# Substitutions in a minibinder for an archaeal cupin protein

The target was a cupin domain-containing protein from a Euryarchaeota archaeon.

Target sequence: MKKVQIPSVTRLSDVKTQICDDGIETDFVSTEVWDLGLYFMEPGMTTIVFSTEEKDDGTADEWYGWAYEFYYIVQGEFTVWYSRDADKLRKKRAKSLVLREGDVASYPPNWKYMVQNTGKIPGSFFWGKTKPRQGVKVRLIPPKRIIR

Starting binder sequence: GKRKLTMAERDAKMARALAQVKIHLKDMHGEDVTKVVTKVRTPDDTQLELTDSKGNIWLLELDKDGKVFLQLIKRA

Backbone model:
């Protein structure tokens, strides 16, 4: 029998924030079902290539398994590229969407993505991501390998 | 086995992280960093204590795994 979960509040000032090469990540909530957080990016910064494809072909920087993701744009302007071909993403030769303050972007499974702050000011977005089915082992950039 | 960062690589990573944090604190909290004190500097842990213009104290830490974190540890 699982413990009863109770509602909670996570305040930004109380969250341990991670400083990444391409931005600043604040992780508010992580459950067995989803992760929720904020991401801050300076103009021109580009995320790693990440994949929500059913199988990991190894070409994305991270593979999350079959997962849904969304952004809500808190501030700034972003461009998201999507493709099943990581090389097209890195060369910015893939289909794209422009995201502006107040927009919601919906990221279905079965794609690779790359996101850039293409605005002129620091940008931020609230994000949510589902977890894949139990037993799927995702591939993330390892903590001990954050050297490039 | 995984490769550990050298002390020089750790110093460089923390310098870049500090630069990002200064921008972040200014943009998101309206505060300048007014003081930086090294509290810990070892192969497994580097800690900088930052004071901002309101007197808040922040911890900027590079852990043994190469992850960098920022945390408010004292409110003014």
């Amino acid at each position: 029998m699982k413990k009863v979960q109770i509602p909670s509040v996570t305040r930004l000032s109380d969250v341990k924030t991670q400083i990444c090469d391409d931005g600043i990540e604040t992780d508010f909530v992580s459950t067995e079902v989803w992760d929720l957080g904020l991401y801050f990016m300076e103009p021109g910064m580009t995320t790693i290539v990440f994949s929500t494809e059913e199988k990991d072909d190894g070409t994305a920087d991270e593979w999350y398994g079959w997962a849904y993701e969304f952004y809500y744009i808190v501030q700034g302007e972003f461009t998201v590229w999507y493709s099943r071909d990581a090389d097209k993403l890195r060369k910015k030769r893939a289909k794209s969407l422009v995201l502006r303050e107040g927009d919601v972007a919906s990221y279905p499974p079965n794609w690779k993505y790359m996101v850039q702050n293409t605005g002129k000011i620091p940008g931020s977005f609230f994000w949510g991501k589902t977890k894949p089915r139990q037993g799927v082992k995702v591939r993330l950039i390892p903590p001990k390998r954050i050297i490039r | 086995g995984k490769r550990k960062l050298t002390m020089a690589e750790r110093d460089a990573k923390m310098a870049r992280a500090l630069a990002q944090v200064k921008i972040h604190l200014k943009d998101m909290h309206g505060e300048d960093v007014t003081k930086v004190v090294t509290k810990v500097r070892t192969p497994d842990d580097t800690q900088l204590e930052l004071t901002d213009s309101k007197g808040n104290i922040w911890l900027l830490e590079l852990d043994k795994d190469g992850k960098v974190f920022l945390q408010l540890i004292k409110r003014a």

All structures and binding outcomes here were predictions drawn from a modelled interface, not measurements.

## R3F, L70R and L72I

Together, R3F, L70R and L72I were predicted to diminish binding greatly. Binder L70, on strand 4, had shared a backbone hydrogen bond with target T17, whereas its neighbour L72 and loop residue R3 had only grazed the target. The mutant could not be placed reliably, perhaps because arginine brought charge into the strand pairing. The starting design remained the running best.

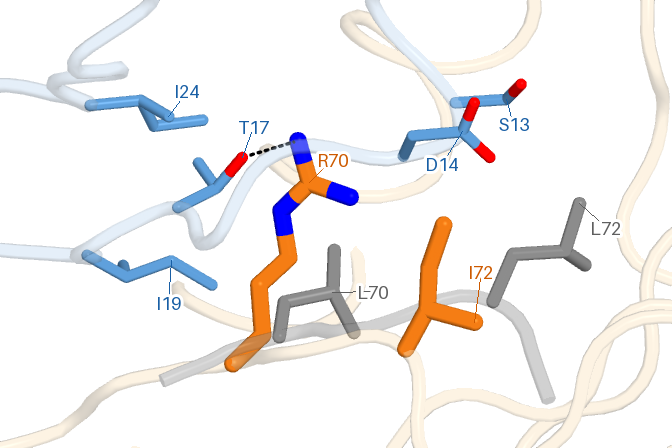
L70R and L72I near target S13, T17 and I19, with old side chains in gray, new ones in orange and target residues in blue. Each close-up shows one of several predicted models, with close polar atoms joined by dashes; the text counts only contacts that most of the models share.

## L5F and L70K

The mutant carrying L5F and L70K was far less likely to bind, by the model. Binder loop residue L5 had made no lasting contact, so suspicion fell on the lysine opposite target T17. Again a positive charge at binder position 70 accompanied the loss of a credible binding arrangement, although it was never tested alone.

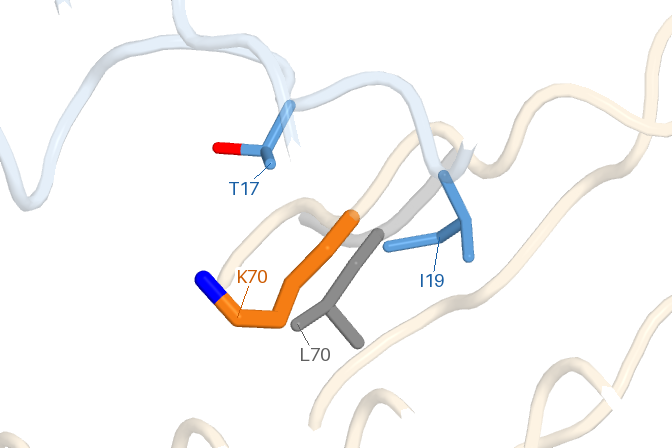
L70K beside target T17 and I19, overlaid on the earlier design's pose.

## Q20E, V68E and R75I

Combining Q20E, V68E and R75I was predicted to be very harmful. Binder Q20 on helix 1 and V68 on strand 4 had both rested against target I19, while binder loop residue R75 had hydrogen-bonded to target S13. No dependable complex emerged. Two carboxylates around a hydrophobic isoleucine were a plausible cause, since charged groups are costly to remove from water.

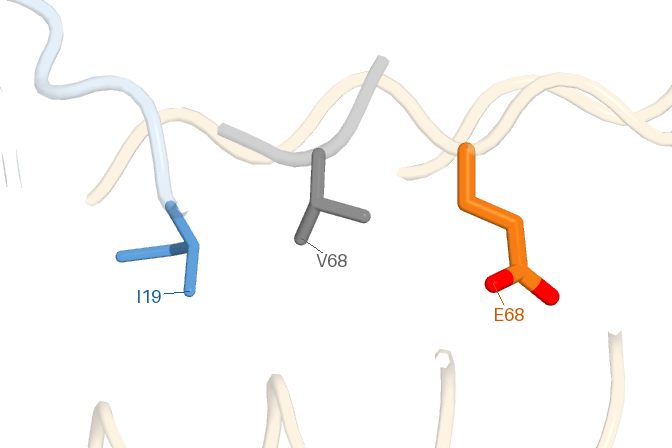
V68E beside target I19, overlaid on the earlier design's pose.

## K2A

K2A was predicted to be harmless, with no clear benefit. Neither lysine nor alanine at this binder loop position kept in touch with the target, which probably explained the indifference. The substitution was not carried forward.

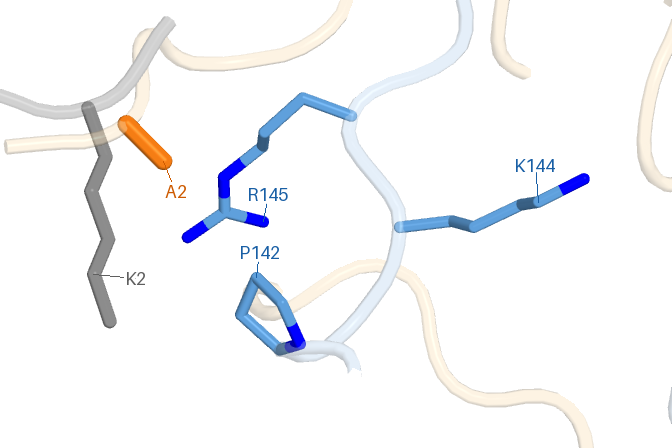
K2A with target P142, K144 and R145.

## A17L

With A17L alone, the modelled interface deteriorated sharply. The binder's small alanine on helix 1 had just brushed target I19, and with leucine the model found no convincing fit. Enlarging a side chain near a hydrophobic patch pays only when there is room, and here there may have been none.

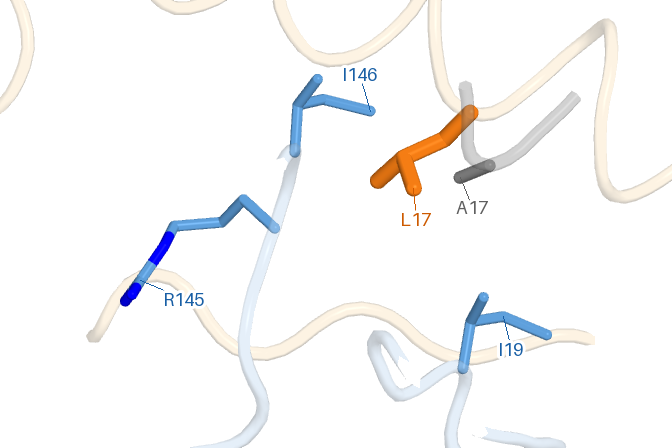
A17L with target I19, R145 and I146.

## K64P and G66L

K64P with G66L was predicted to diminish binding severely. Binder K64, in a loop, had lacked a persistent partner, and G66 on strand 4 had only skimmed target P143, so contacts did not explain why the mutant's placement became uncertain. Adding proline and removing glycine both restrict the backbone, which might have strained the turn into the strand.

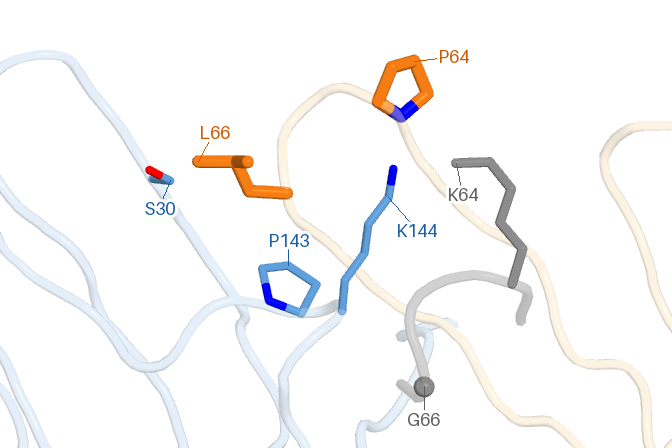
G66L and K64P with target S30, P143 and K144, overlaid on the earlier design's pose.

## Q20Y

By the model, Q20Y made the binder much less likely to bind. Its glutamine had lain against target I19 and hydrogen-bonded to the backbone of target C20. Tyrosine gave no trustworthy arrangement, suggesting that a broad, rigid ring fitted poorly where a flexible chain had been.

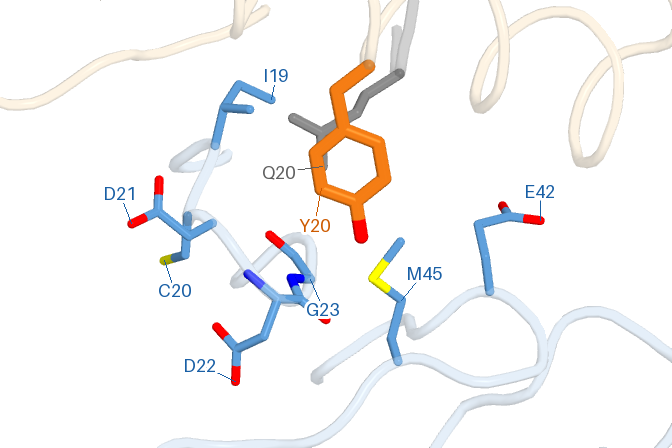
Q20Y among target I19, C20, G23 and M45.

## R16Q and D65E

The pair R16Q and D65E was predicted to be harmful. Binder position 16, on helix 1, had no stable contact before or after, while the longer loop residue E65 settled against target P143, which aspartate had scarcely reached. These contacts did not account for the decline. The starting design was still the running best.

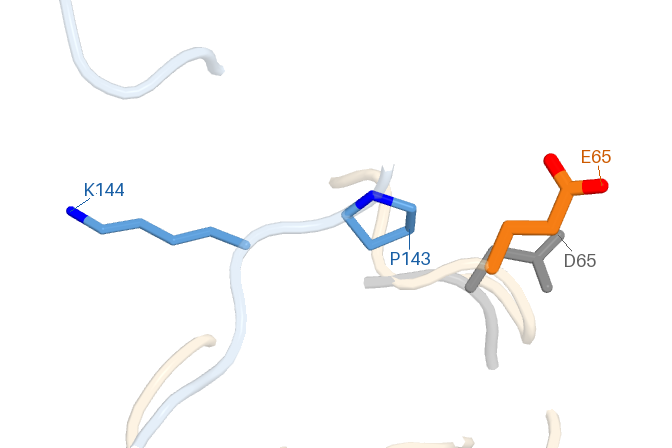
D65E beside target P143 and K144.

## Q20M, H29F and G66R

Q20M, H29F and G66R together were predicted to boost binding greatly, and this mutant became the running best. Binder M20 gave up the hydrogen bond to target C20 but kept target I19 and reached target G23 and I24. Further along helix 1, binder F29 met target L12 and S13, where histidine had held no regular contact. Binder R66 only grazed target I147 and R148.

Nearby, binder I23 gained target F40 and P122, and binder D27 traded target P122 for F40 and escaped the like charge of target E42. Broader hydrophobic coverage was a likely explanation, though no single substitution could be credited.

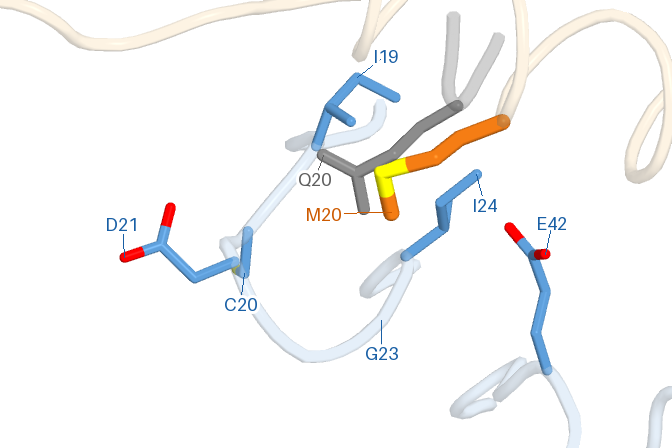
Q20M among target I19, C20, G23 and I24.

## D27T

The modelled interface improved with D27T, which joined the running best. On binder helix 1, aspartate had touched target F40 and hydrogen-bonded to target Q75. Threonine kept only the F40 contact, while binder M28 gained target S124 and binder R16 came near the like-charged target R148. Removing a carboxylate from beside a hydrophobic ring apparently outweighed the lost hydrogen bond.

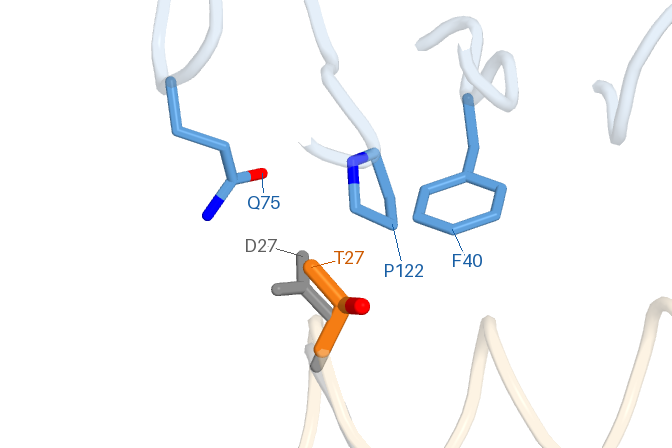
D27T with target F40, Q75 and P122.

## I23T

I23T left predicted binding about the same and was not kept. Like isoleucine, the binder's threonine touched target F40, E42 and P122, and it added a hydrogen bond to that glutamate. Binder K13 also gained a salt bridge with target D21. Such polar bonds replace bonds to water, which may be why they brought no net advantage.

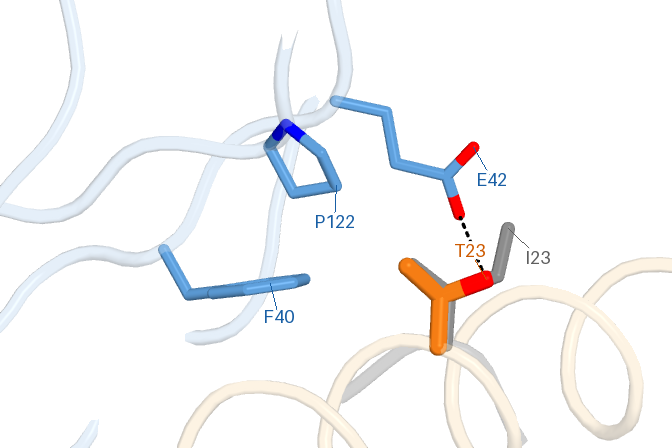
I23T with target F40, E42 and P122.

## R3Y, H24I and F29Y

The combination of R3Y, H24I and F29Y was predicted to be strongly harmful. Binder position 3 stayed out of contact. Isoleucine at binder position 24 still touched target I24 but lost target F40, and binder Y29 kept target L12 but lost target S13. Binder M20 and V21 also parted from target G23 and I19, respectively. Helix 1 seemed to sit less snugly, possibly through losing the histidine ring or gaining the hydroxyl at position 29.

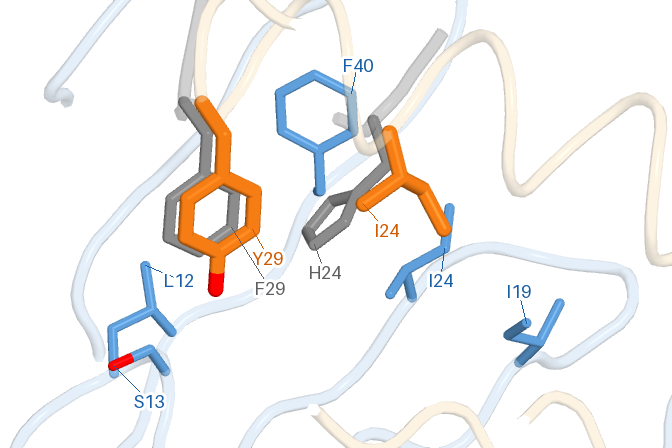
H24I and F29Y with target L12, S13, I24 and F40.

## H24Y and D45N

H24Y with D45N was predicted to be helpful, and both entered the running best. Binder Y24 spanned target I24 and F40 as histidine had, while binder position 45, on strand 2, remained off the interface. Binder R16 exchanged its proximity to target R148 for a salt bridge with target D21. Binder M20 reached target M45 and binder R66 reached target I146, although binder K67 left target P143. The larger ring may have seated the helix better, but a contribution from D45N could not be excluded.

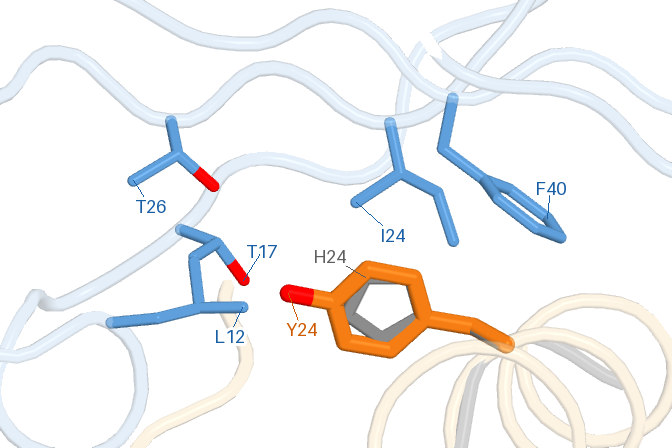
H24Y among target L12, T17, I24, T26 and F40.

## M20W

M20W was predicted to diminish binding by a wide margin. The binder's methionine had fitted among target I19, G23, I24, M45 and I147, of which tryptophan retained only I19 and M45. Binder K13 lost its hydrogen bond to the target I147 backbone, binder R16 its salt bridge, and binder I23 its contact with target F40. As with Q20Y, a bulky ring appeared unable to occupy a space suited to a slender chain.

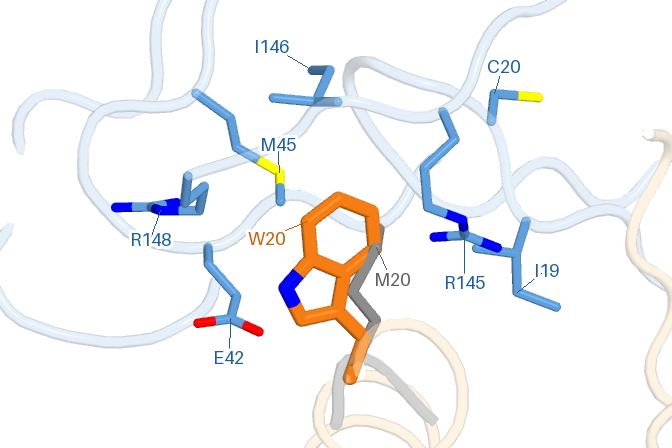
M20W with target I19, C20, E42 and M45.

## R16Y and V68W

With R16Y and V68W, the binder was less likely to bind, by the model. Binder Y16 still hydrogen-bonded to the backbone of target D21, but a neutral ring could not preserve the salt bridge. Binder W68 kept its backbone bond and packing with target I19, yet lost target I147. Either the missing charge or the added bulk could have been responsible.

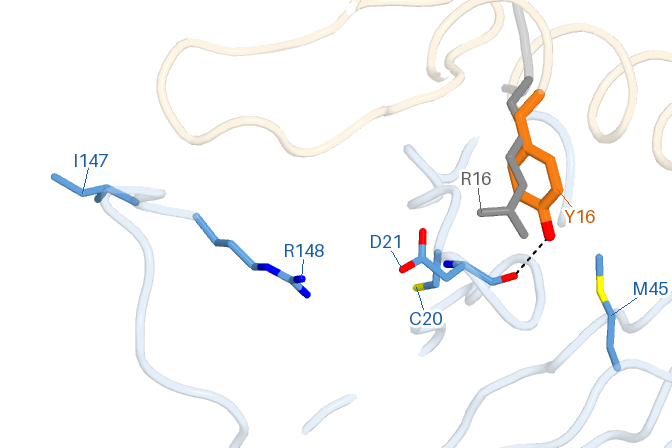
R16Y with target D21, I147 and R148.

## Y24A

The modelled interface deteriorated with Y24A. The binder's alanine still touched target F40 but no longer reached target I24. Binder M20 lost target G23, and binder M28 lost target L12 and S124. Gains elsewhere, including a salt bridge from binder E61 to target K16, did not compensate. This single substitution suggested that the ring supported its neighbours' packing as well as its own.

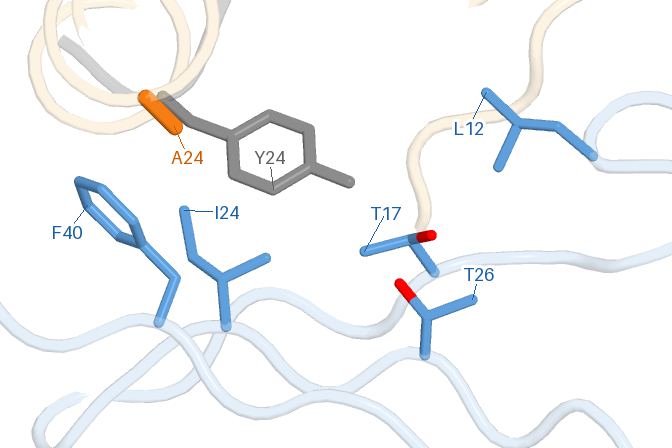
Y24A among target L12, I24 and F40.

## T27V

T27V was predicted to be neutral, so the running best kept threonine. Both binder residues lay against target F40 and P122. Valine has nearly the same shape with a methyl in place of the hydroxyl, so the earlier benefit of D27T probably did not depend on that hydroxyl.

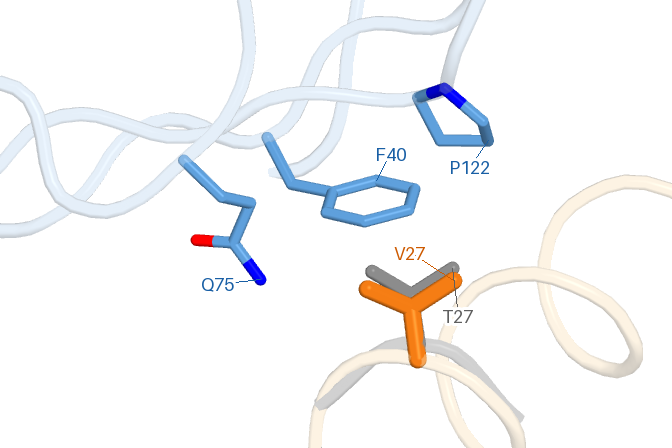
T27V with target F40, Q75 and P122.

## V68A, Q71W and L72F

The strand 4 substitutions V68A, Q71W and L72F were predicted to diminish binding. Binder A68 stayed paired with target I19 but lost target I147. Binder W71 and F72 merely kept their predecessors' partners, target K16 and S13. Binder R16, M20 and R66 also lost target I147, M45 and I146, respectively. Shortening the valine may have loosened this cluster, though the new rings could also have contributed.

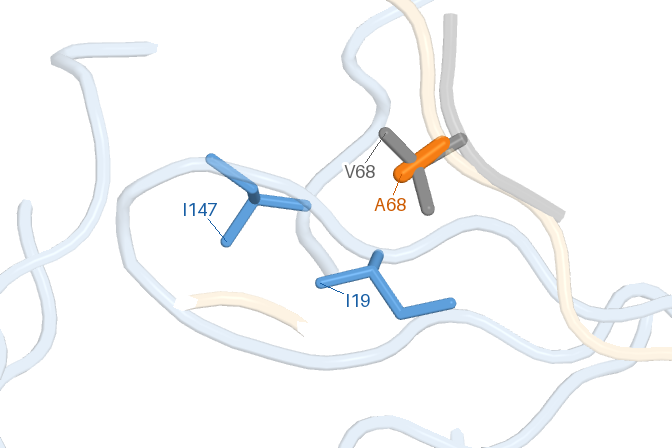
V68A with target I19 and I147.

## Y24R, F69N and R75K

Y24R, F69N and R75K together were predicted to be harmful. Binder R24 still touched target I24 and F40, but brought charge to that hydrophobic pair. On strand 4, binder N69 kept target K16 and lost target Q18. Binder K75 preserved the salt bridge with target D14 but not the hydrogen bond to target S13. Each change offered a plausible cost, and their shares could not be separated.

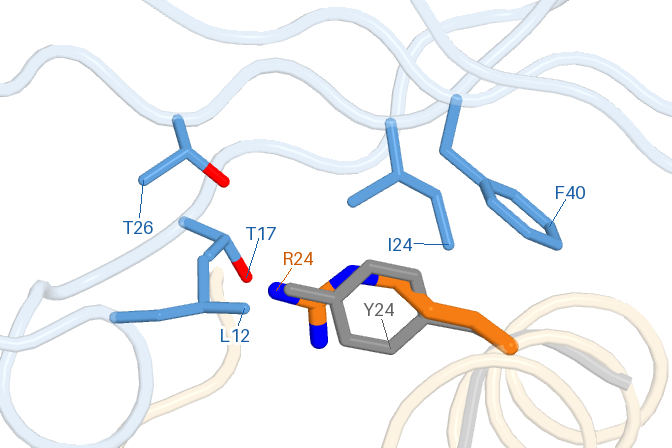
Y24R among target T17, I24 and F40.

## The final design

The best design overall carried Q20M, H24Y, D27T, H29F, D45N and G66R, and was far more likely to bind than the starting design, by the model.

Final binder sequence: GKRKLTMAERDAKMARALAMVKIYLKTMFGEDVTKVVTKVRTPDNTQLELTDSKGNIWLLELDKDRKVFLQLIKRA

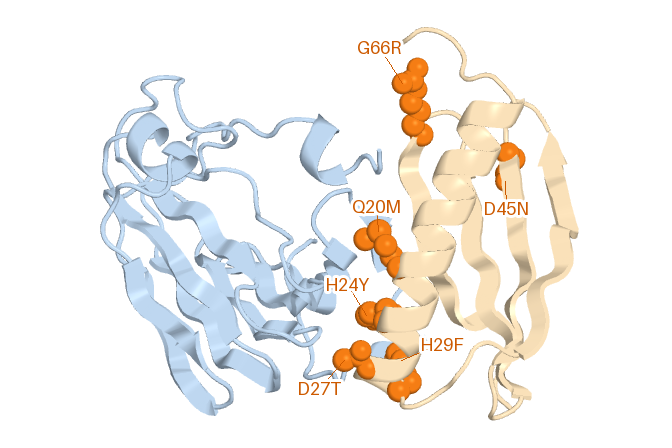
The whole final complex, with the target in pale blue, the binder in pale orange and side chains that differed from the start as orange spheres.

## What this target wants from a binder

The predictions favored a helix covering the target's hydrophobic L12, I19, I24 and F40, beside a strand whose V68 and L70 paired with the backbone of target I19 and T17. On the binder helix, they favored flexible methionine at 20, an aromatic ring at 24 and a small, uncharged, branched residue at 27, while position 23 accepted isoleucine or threonine. Binder M28 and F29 covered target L12, and binder F69 lay against target K16 and Q18. Charges were accommodated where they had partners, with binder R16 meeting target D21 and binder R75 meeting target D14.

The clearest things to avoid in the binder, by the model, were leucine at 17, large rings at 20 and truncation at 24. Evidence from combined substitutions, and therefore less certain, also argued against charge at 20, 24, 68 or 70, and against replacing V68 with something much larger or smaller.